The target is a bacterial UPF0033 domain-containing protein, or possibly one domain of it.

Target sequence: MSSDRIVDARGLSCPQPVLMTRRALEESGDLPLTVLVSTVTSRENVIRFGTSKGLKVSFEETPEGDFRVTFSR

The starting design is an 85-residue minibinder: SMSREELVRKVLKALDVAEKLDSEDDLFDVFEYMFKKVMIYFSQNGDDNPAAQEIHRLVSEGVMADSLKKKKAAVKKFKRYVKQL

Here is the predicted structure of the unmutated complex.
Amino acid sequence: MSSDRIVDARGLSCPQPVLMTRRALEESGDLPLTVLVSTVTSRENVIRFGTSKGLKVSFEETPEGDFRVTFSR
Amino acid sequence: SMSREELVRKVLKALDVAEKLDSEDDLFDVFEYMFKKVMIYFSQNGDDNPAAQEIHRLVSEGVMADSLKKKKAAVKKFKRYVKQL
Repeated sequence: MSSDRIVDARGLSCPQPVLMTRRALEESGDLPLTVLVSTVTSRENVIRFGTSKGLKVSFEETPEGDFRVTFSR
Repeated sequence: SMSREELVRKVLKALDVAEKLDSEDDLFDVFEYMFKKVMIYFSQNGDDNPAAQEIHRLVSEGVMADSLKKKKAAVKKFKRYVKQL
């Protein structure tokens, strides 16, 4: 059974989204990994973290104004 | 429950360890440890103590620093602050 990996960090402030993302990557290297955040600041911080780990990073804005940040190889 | 003095002591001890580390991941682990301690302090005491608020900010800066050099600089800045308390 395959499942999409999602880290829901909406509503959380710095540094929690990055810490949660790191924990998810430490628990499993499986990709893609999607991180949900509520602010542009959290989006940029999560993007920078994934980039620093050598991952490809993309994002999209939801209709509600949140962001989905996706890590891939 | 954790007092402000105990939080400061735990953070300073962790920073002393961090000064000897040469791995970004090891430094990240130390910042995560300190984050957990300040969150325990907030859960027990509320979030209005100015020193604890500044510790939270400095921990966040260390977590977000995106290179070994920047994390080491964050350790030095953080230790300077904590030693003044």

The site on the target has a nonpolar patch formed by Cys14 and Pro15 in a loop and Val18, Leu19 and Phe49 in helices. Polar and charged residues lie around it, including Gln16, Arg22, Glu26, Asn45, Arg48 and Lys53.

All structures and outcomes here are computed, and none has been confirmed by experiment. Each mutation is made in the binder, on the best design so far, and is compared with that design.

## Mutant 1: Val63Leu

Problem: Val63, in binder helix 3, rests against the target's Pro15, Val18 and Leu19. How does Val63Leu fare?

Solution: It ranks lower, and valine stays. The mutant cannot be placed reliably on the target, perhaps because the longer leucine crowds this patch.

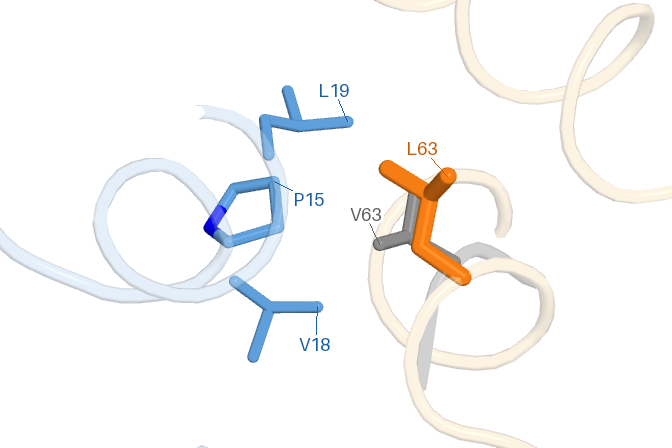
Val63Leu, with the old side chain in gray, the new one in orange and target Pro15, Val18 and Leu19 in blue. The close-ups each come from a single predicted structure, whose polar contacts are dashed; only those that persist from model to model count as bonds in the text.

## Mutant 2: Asp25Tyr

Problem: Asp25, in binder helix 2, makes a backbone hydrogen bond to target Arg22 and a salt bridge with target Lys53. What does Asp25Tyr do?

Solution: It is predicted to be very damaging and is dropped. No dependable binding arrangement emerges. Tyrosine's lack of charge and its bulk could both contribute.

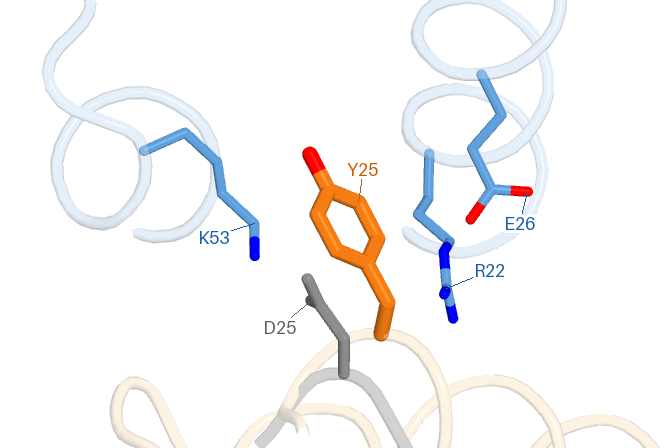
Asp25Tyr beside target Arg22, Glu26 and Lys53.

## Mutant 3: Glu32Val

Problem: Glu32, in binder helix 2, lies against the target's Leu19 and forms salt bridges with its Arg22 and Arg23. Where does Glu32Val rank?

Solution: Far lower, so glutamate remains. The modelled complex is uncertain, but a short, nonpolar valine cannot form salt bridges, which is the likely cost.

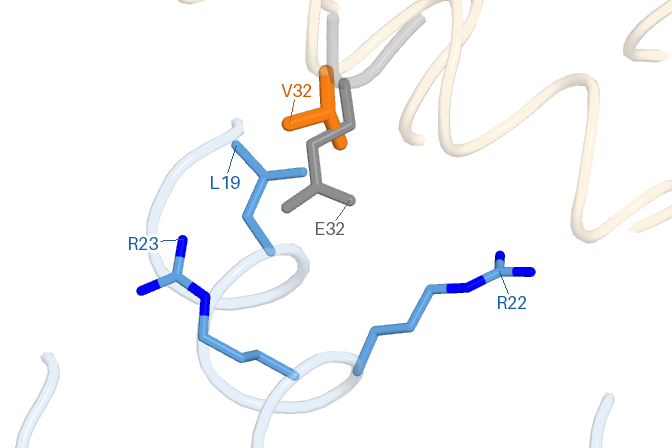
Glu32Val with target Leu19, Arg22 and Arg23.

## Mutant 4: Asp25Leu

Problem: Asp25Leu puts a nonpolar side chain of similar shape where the binder meets target Arg22 and Lys53. What follows?

Solution: The mutant comes out far behind in the prediction and is set aside. Its placement is unreliable. Since leucine and tyrosine both fare badly, the missing negative charge seems a better explanation than size.

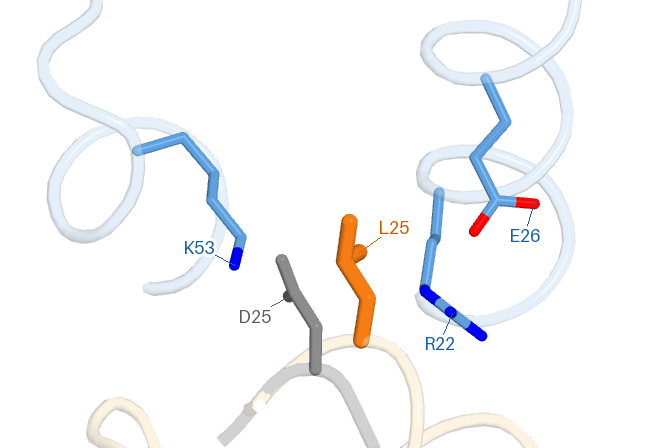
Asp25Leu near target Arg22, Glu26 and Lys53.

## Mutant 5: Met64Arg

Problem: Met64, in binder helix 3, touches the target's Cys14 and Asn45. What is the effect of Met64Arg?

Solution: It ranks far lower and is not kept. The prediction leaves its contacts unresolved. A long, positive side chain may be unwelcome between the nonpolar patch and target Arg48.

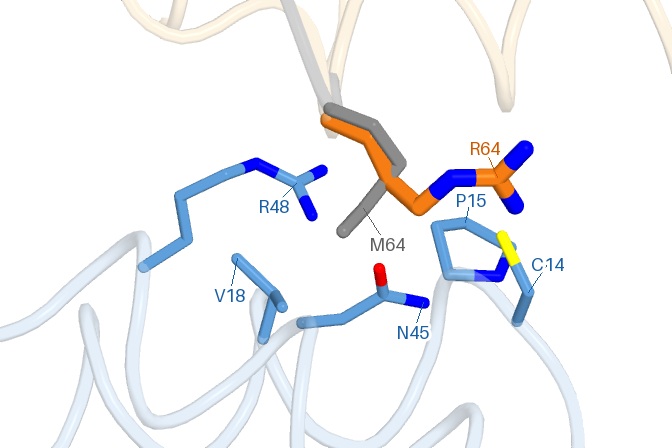
Met64Arg, overlaid on the earlier design's pose, with target Cys14, Pro15, Val18, Asn45 and Arg48.

## Mutant 6: Lys13Ala

Problem: Lys13, in binder helix 1, has no consistent contact with the target. Does Lys13Ala matter?

Solution: It is predicted to be advantageous and is carried forward. Alanine makes no consistent contact either, and binder Val63 loses touch with target Val18, so the contacts do not explain the gain. Alanine's preference for helices might steady the binder's fold.

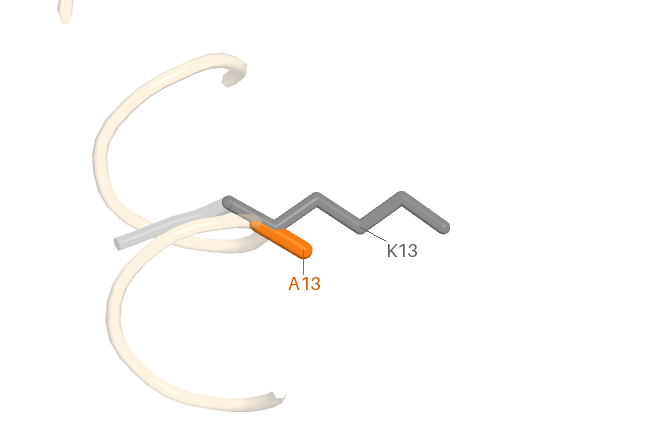
Lys13Ala, with no target residue near enough to draw.

## Mutant 7: Asp29Tyr

Problem: Asp29, in binder helix 2, forms a salt bridge with target Arg22 but sits near the like charge of target Glu26. How does Asp29Tyr compare?

Solution: It comes out behind in the prediction, and aspartate stays. The binding geometry is unclear, but losing the salt bridge probably outweighs any relief from repulsion.

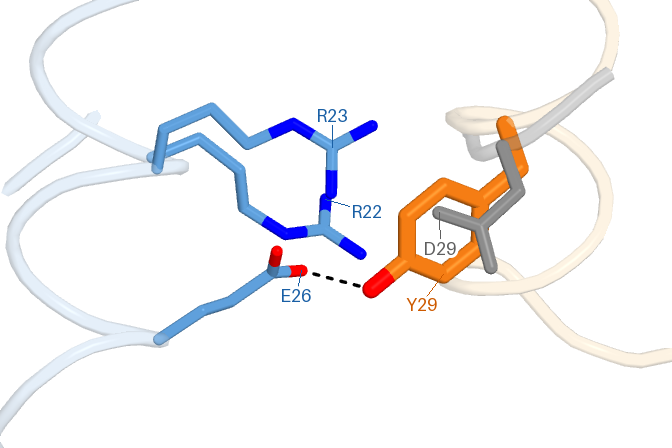
Asp29Tyr alongside target Arg22, Arg23 and Glu26.

## Mutant 8: Asp29Glu

Problem: Asp29Glu lengthens the acid beside target Arg22 and Glu26 by one carbon. What happens?

Solution: This mutant ranks lower and is dropped. Glutamate keeps both the salt bridge and the nearby like charge, so the contacts offer no explanation. Its more flexible chain may be costlier to hold in place.

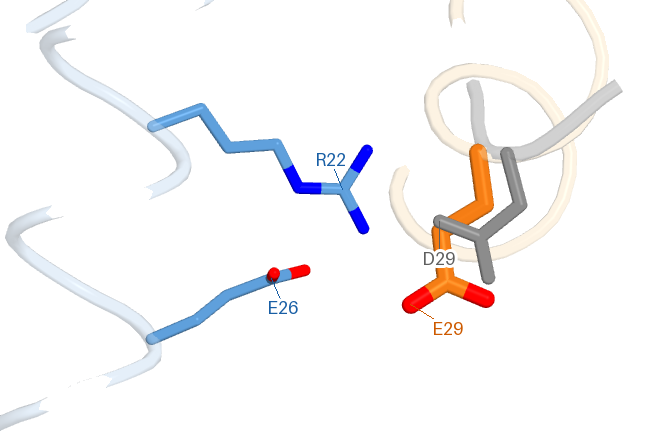
Asp29Glu with target Arg22 and Glu26.

## Mutant 9: Ser60Phe

Problem: Ser60, in binder helix 3, sits against target Pro15. What comes of Ser60Phe?

Solution: The mutation is predicted to be damaging, so serine remains. The ring reaches the target's Cys14, Pro15 and Asn45, while binder Met64 trades target Cys14 for target Arg48. Phenylalanine may gain its contacts by displacing its neighbour.

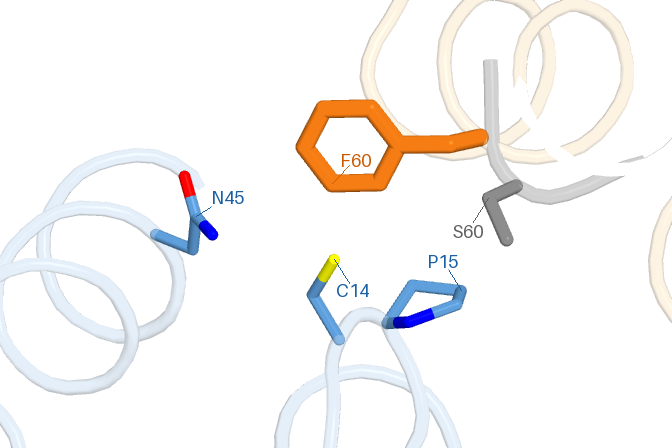
Ser60Phe beside target Cys14, Pro15 and Asn45.

## Mutant 10: Met64Ser

Problem: In the best design so far, Met64 touches target Cys14, Val18 and Asn45. How does Met64Ser rank?

Solution: Lower, and it is not kept. No trustworthy complex is predicted. Small, polar serine probably gives up useful nonpolar packing.

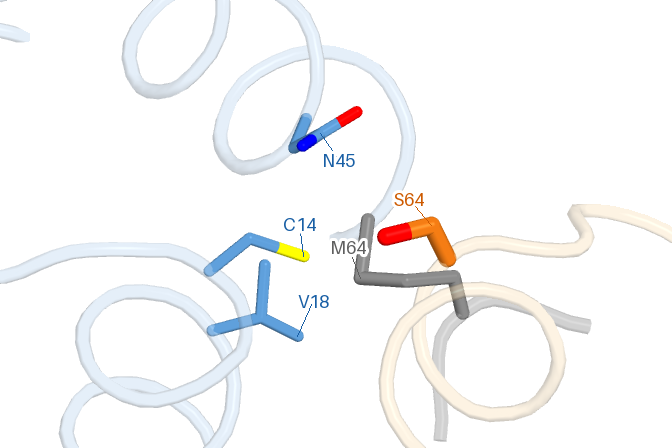
Met64Ser near target Cys14, Val18 and Asn45.

## Mutant 11: Glu32Met

Problem: Binder Glu32 touches the target's Leu19 and pairs with its Arg22 and Arg23. What does Glu32Met, with similar length and no charge, do?

Solution: It falls far behind in the prediction and is discarded. Its position on the target is uncertain. Taken with valine, this suggests that reach and nonpolar packing cannot replace the acid.

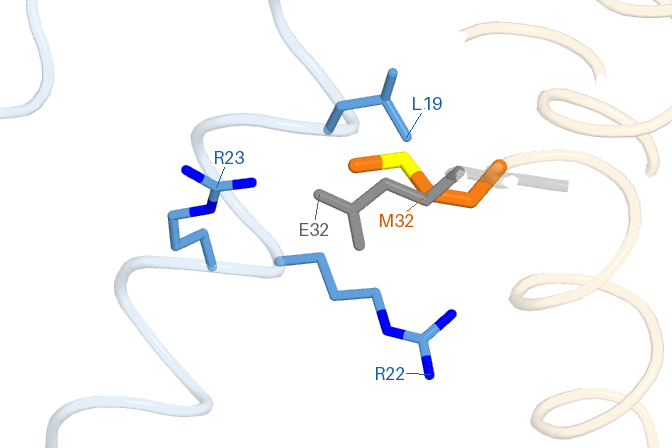
Glu32Met alongside target Leu19, Arg22 and Arg23.

## Mutant 12: Met64Val

Problem: Met64Val swaps the flexible binder side chain touching target Cys14, Val18 and Asn45 for a short, branched one. What is the result?

Solution: It ranks far higher and becomes the best design so far. Val64 lies against target Asn45 and makes a backbone hydrogen bond to target Arg48, while binder Val63 regains target Val18. Valine is both compact and nonpolar, a combination that methionine, arginine and serine lack, and may let helix 3 settle more snugly.

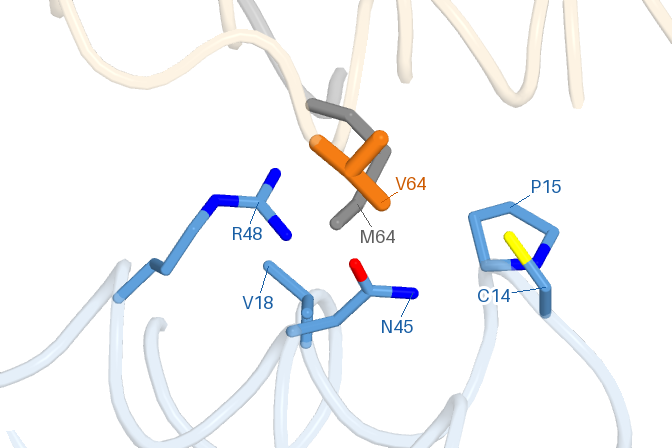
Met64Val with target Cys14, Pro15, Val18, Asn45 and Arg48.

## Mutant 13: Ser23Asp

Problem: Ser23, in a binder loop, makes no regular contact with the target. How does Ser23Asp fare?

Solution: It is predicted to be tolerated, ranking about level, and serine stays. The aspartate finds no regular partner, which probably explains why its charge adds little.

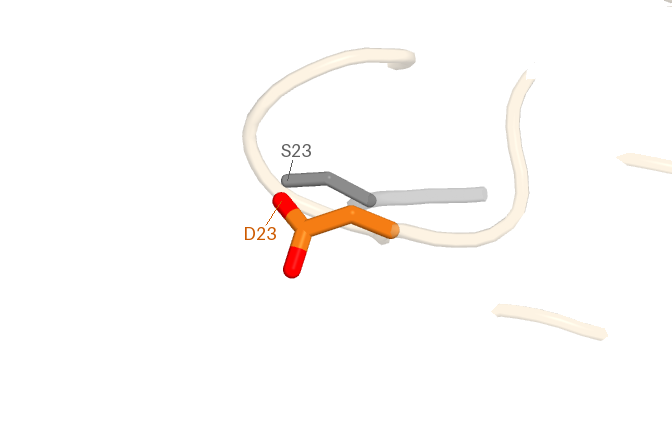
Ser23Asp, with no target residue close enough to show.

## Mutant 14: His56Tyr

Problem: His56, in binder helix 3, only grazes target Cys14 and Pro15. What does His56Tyr change?

Solution: The ranking is essentially unchanged, and histidine is retained. Tyrosine forms a hydrogen bond to the backbone of target Cys14 and rests on target Pro15. The cost of removing water from these polar groups may offset the new contacts.

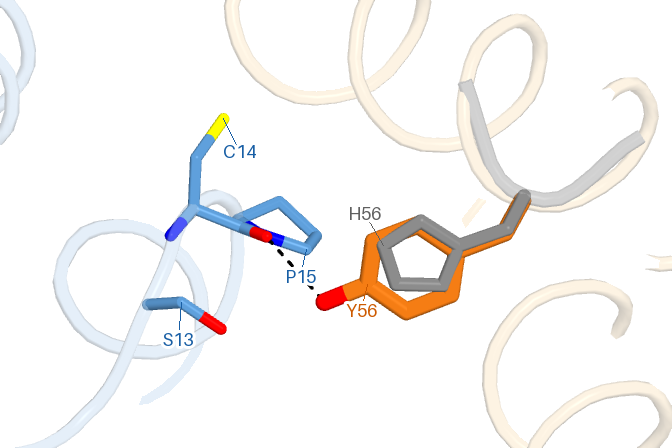
His56Tyr beside target Ser13, Cys14 and Pro15.

## Mutant 15: Phe35Trp

Problem: Phe35, in binder helix 2, covers target Pro15, Gln16 and Leu19. How does Phe35Trp compare?

Solution: It comes out ahead in the prediction and is carried forward. Tryptophan touches the same residues, and its larger ring may cover them more fully.

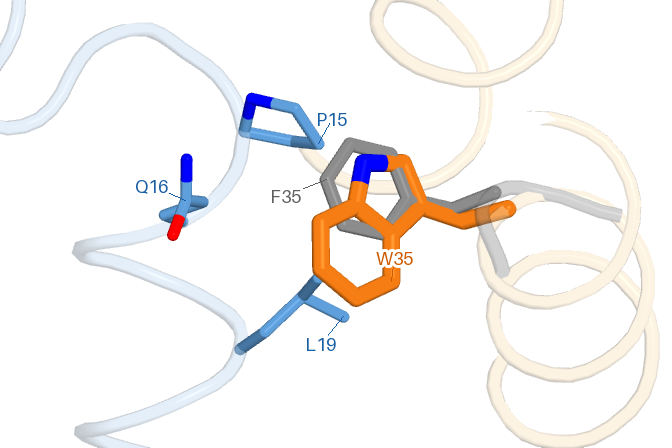
Phe35Trp with target Pro15, Gln16 and Leu19.

## Mutant 16: Glu32His

Problem: Binder Glu32 now touches target Leu19 and forms a salt bridge with target Arg22. What follows from Glu32His?

Solution: It is predicted to be severely damaging, so glutamate stays. Histidine still touches Leu19, but the salt bridge disappears, as does binder Asp25's backbone hydrogen bond to Arg22. A salt bridge gained between binder Asp66 and target Arg48 apparently cannot make up for the lost acid.

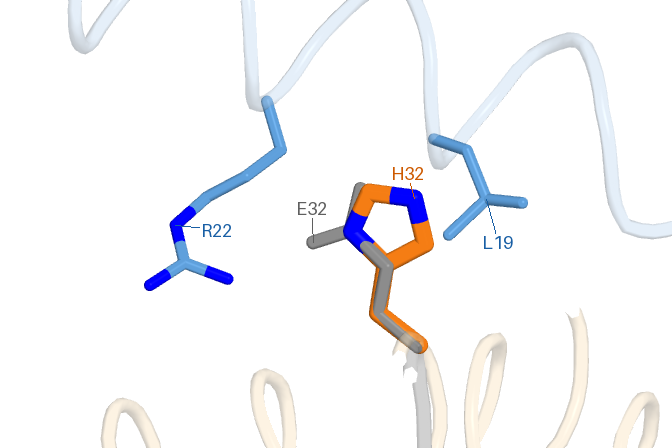
Glu32His near target Leu19 and Arg22.

## Mutant 17: Asp29Gln

Problem: Binder Asp29 still pairs with target Arg22, close to target Glu26. Where does Asp29Gln, polar but neutral, rank?

Solution: It ranks lower and is dropped. Glutamine has no consistent target contact. Binder Asp25 loses its backbone hydrogen bond to Arg22, and binder Phe28 leaves target Val18 and Phe49. Meanwhile, binder Glu24 gains salt bridges with target Arg22 and Lys53, and binder Val64 reaches target Pro15. The interface seems to shift into a poorer fit.

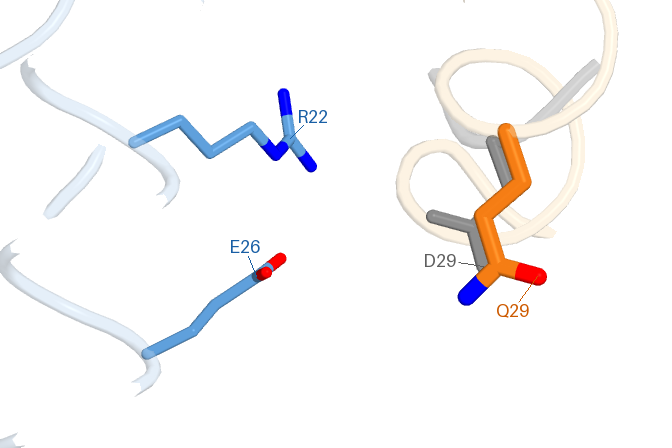
Asp29Gln alongside target Arg22 and Glu26.

## Mutant 18: His56Ile

Problem: His56Ile puts a branched, nonpolar side chain where the binder brushes target Cys14 and Pro15. What is its effect?

Solution: The mutant comes out behind in the prediction, and histidine remains. Isoleucine makes no regular target contact, while binder Val64 gains target Pro15 and binder Val63 loses target Val18. A flat ring, as in histidine or tyrosine, may fit here better than a branched chain.

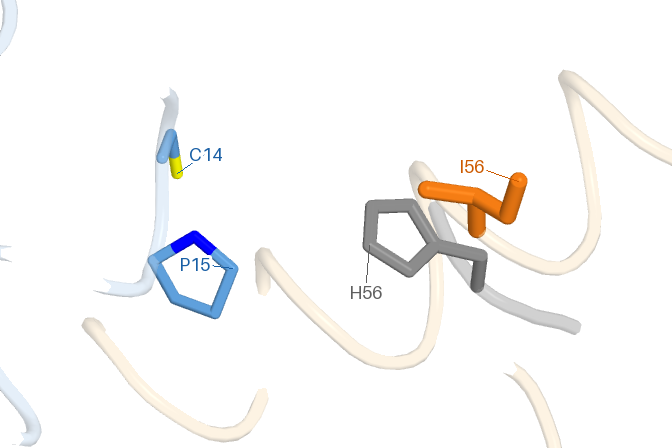
His56Ile beside target Cys14 and Pro15.

## What this target wants

The best design overall is Lys13Ala/Phe35Trp/Met64Val. It ranks far higher than the start, and its interface is predicted with confidence.

Final sequence: SMSREELVRKVLAALDVAEKLDSEDDLFDVFEYMWKKVMIYFSQNGDDNPAAQEIHRLVSEGVVADSLKKKKAAVKKFKRYVKQL

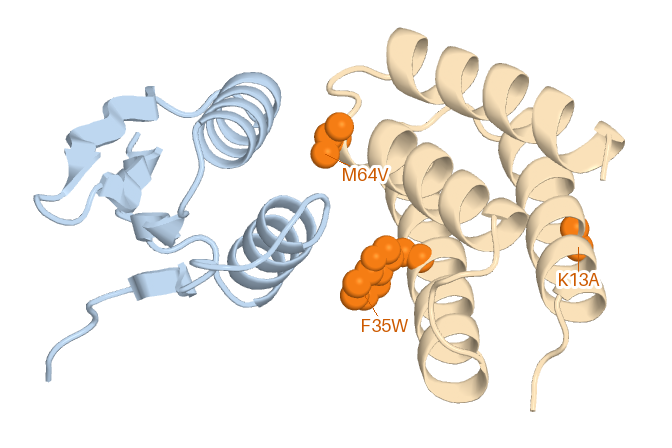
The whole final complex, with the target in pale blue, the binder in pale orange and the side chains changed by Lys13Ala/Phe35Trp/Met64Val as orange spheres.

The predictions favor an acidic face on binder helix 2. Asp25, Asp29 and Glu32 all form salt bridges with target Arg22, and Asp25 also pairs with target Lys53. Position 29 prefers aspartate even to glutamate.

Over the nonpolar patch, they favor aromatic rings from helix 2 and compact side chains from helix 3. Binder Phe28, which is not varied here, lies on target Val18, Leu19, Arg22 and Phe49, and binder Trp35 covers target Pro15, Gln16 and Leu19. Small Ser60 and nonpolar Val63 and Val64 complete this face of the binder. Away from the interface, alanine is preferred to lysine at position 13.

The binder changes to avoid, according to the predictions, are removing the charge at 29 and especially at 25 or 32, adding bulk at 60 or 63, placing a polar or positive side chain at 64, and using isoleucine at 56.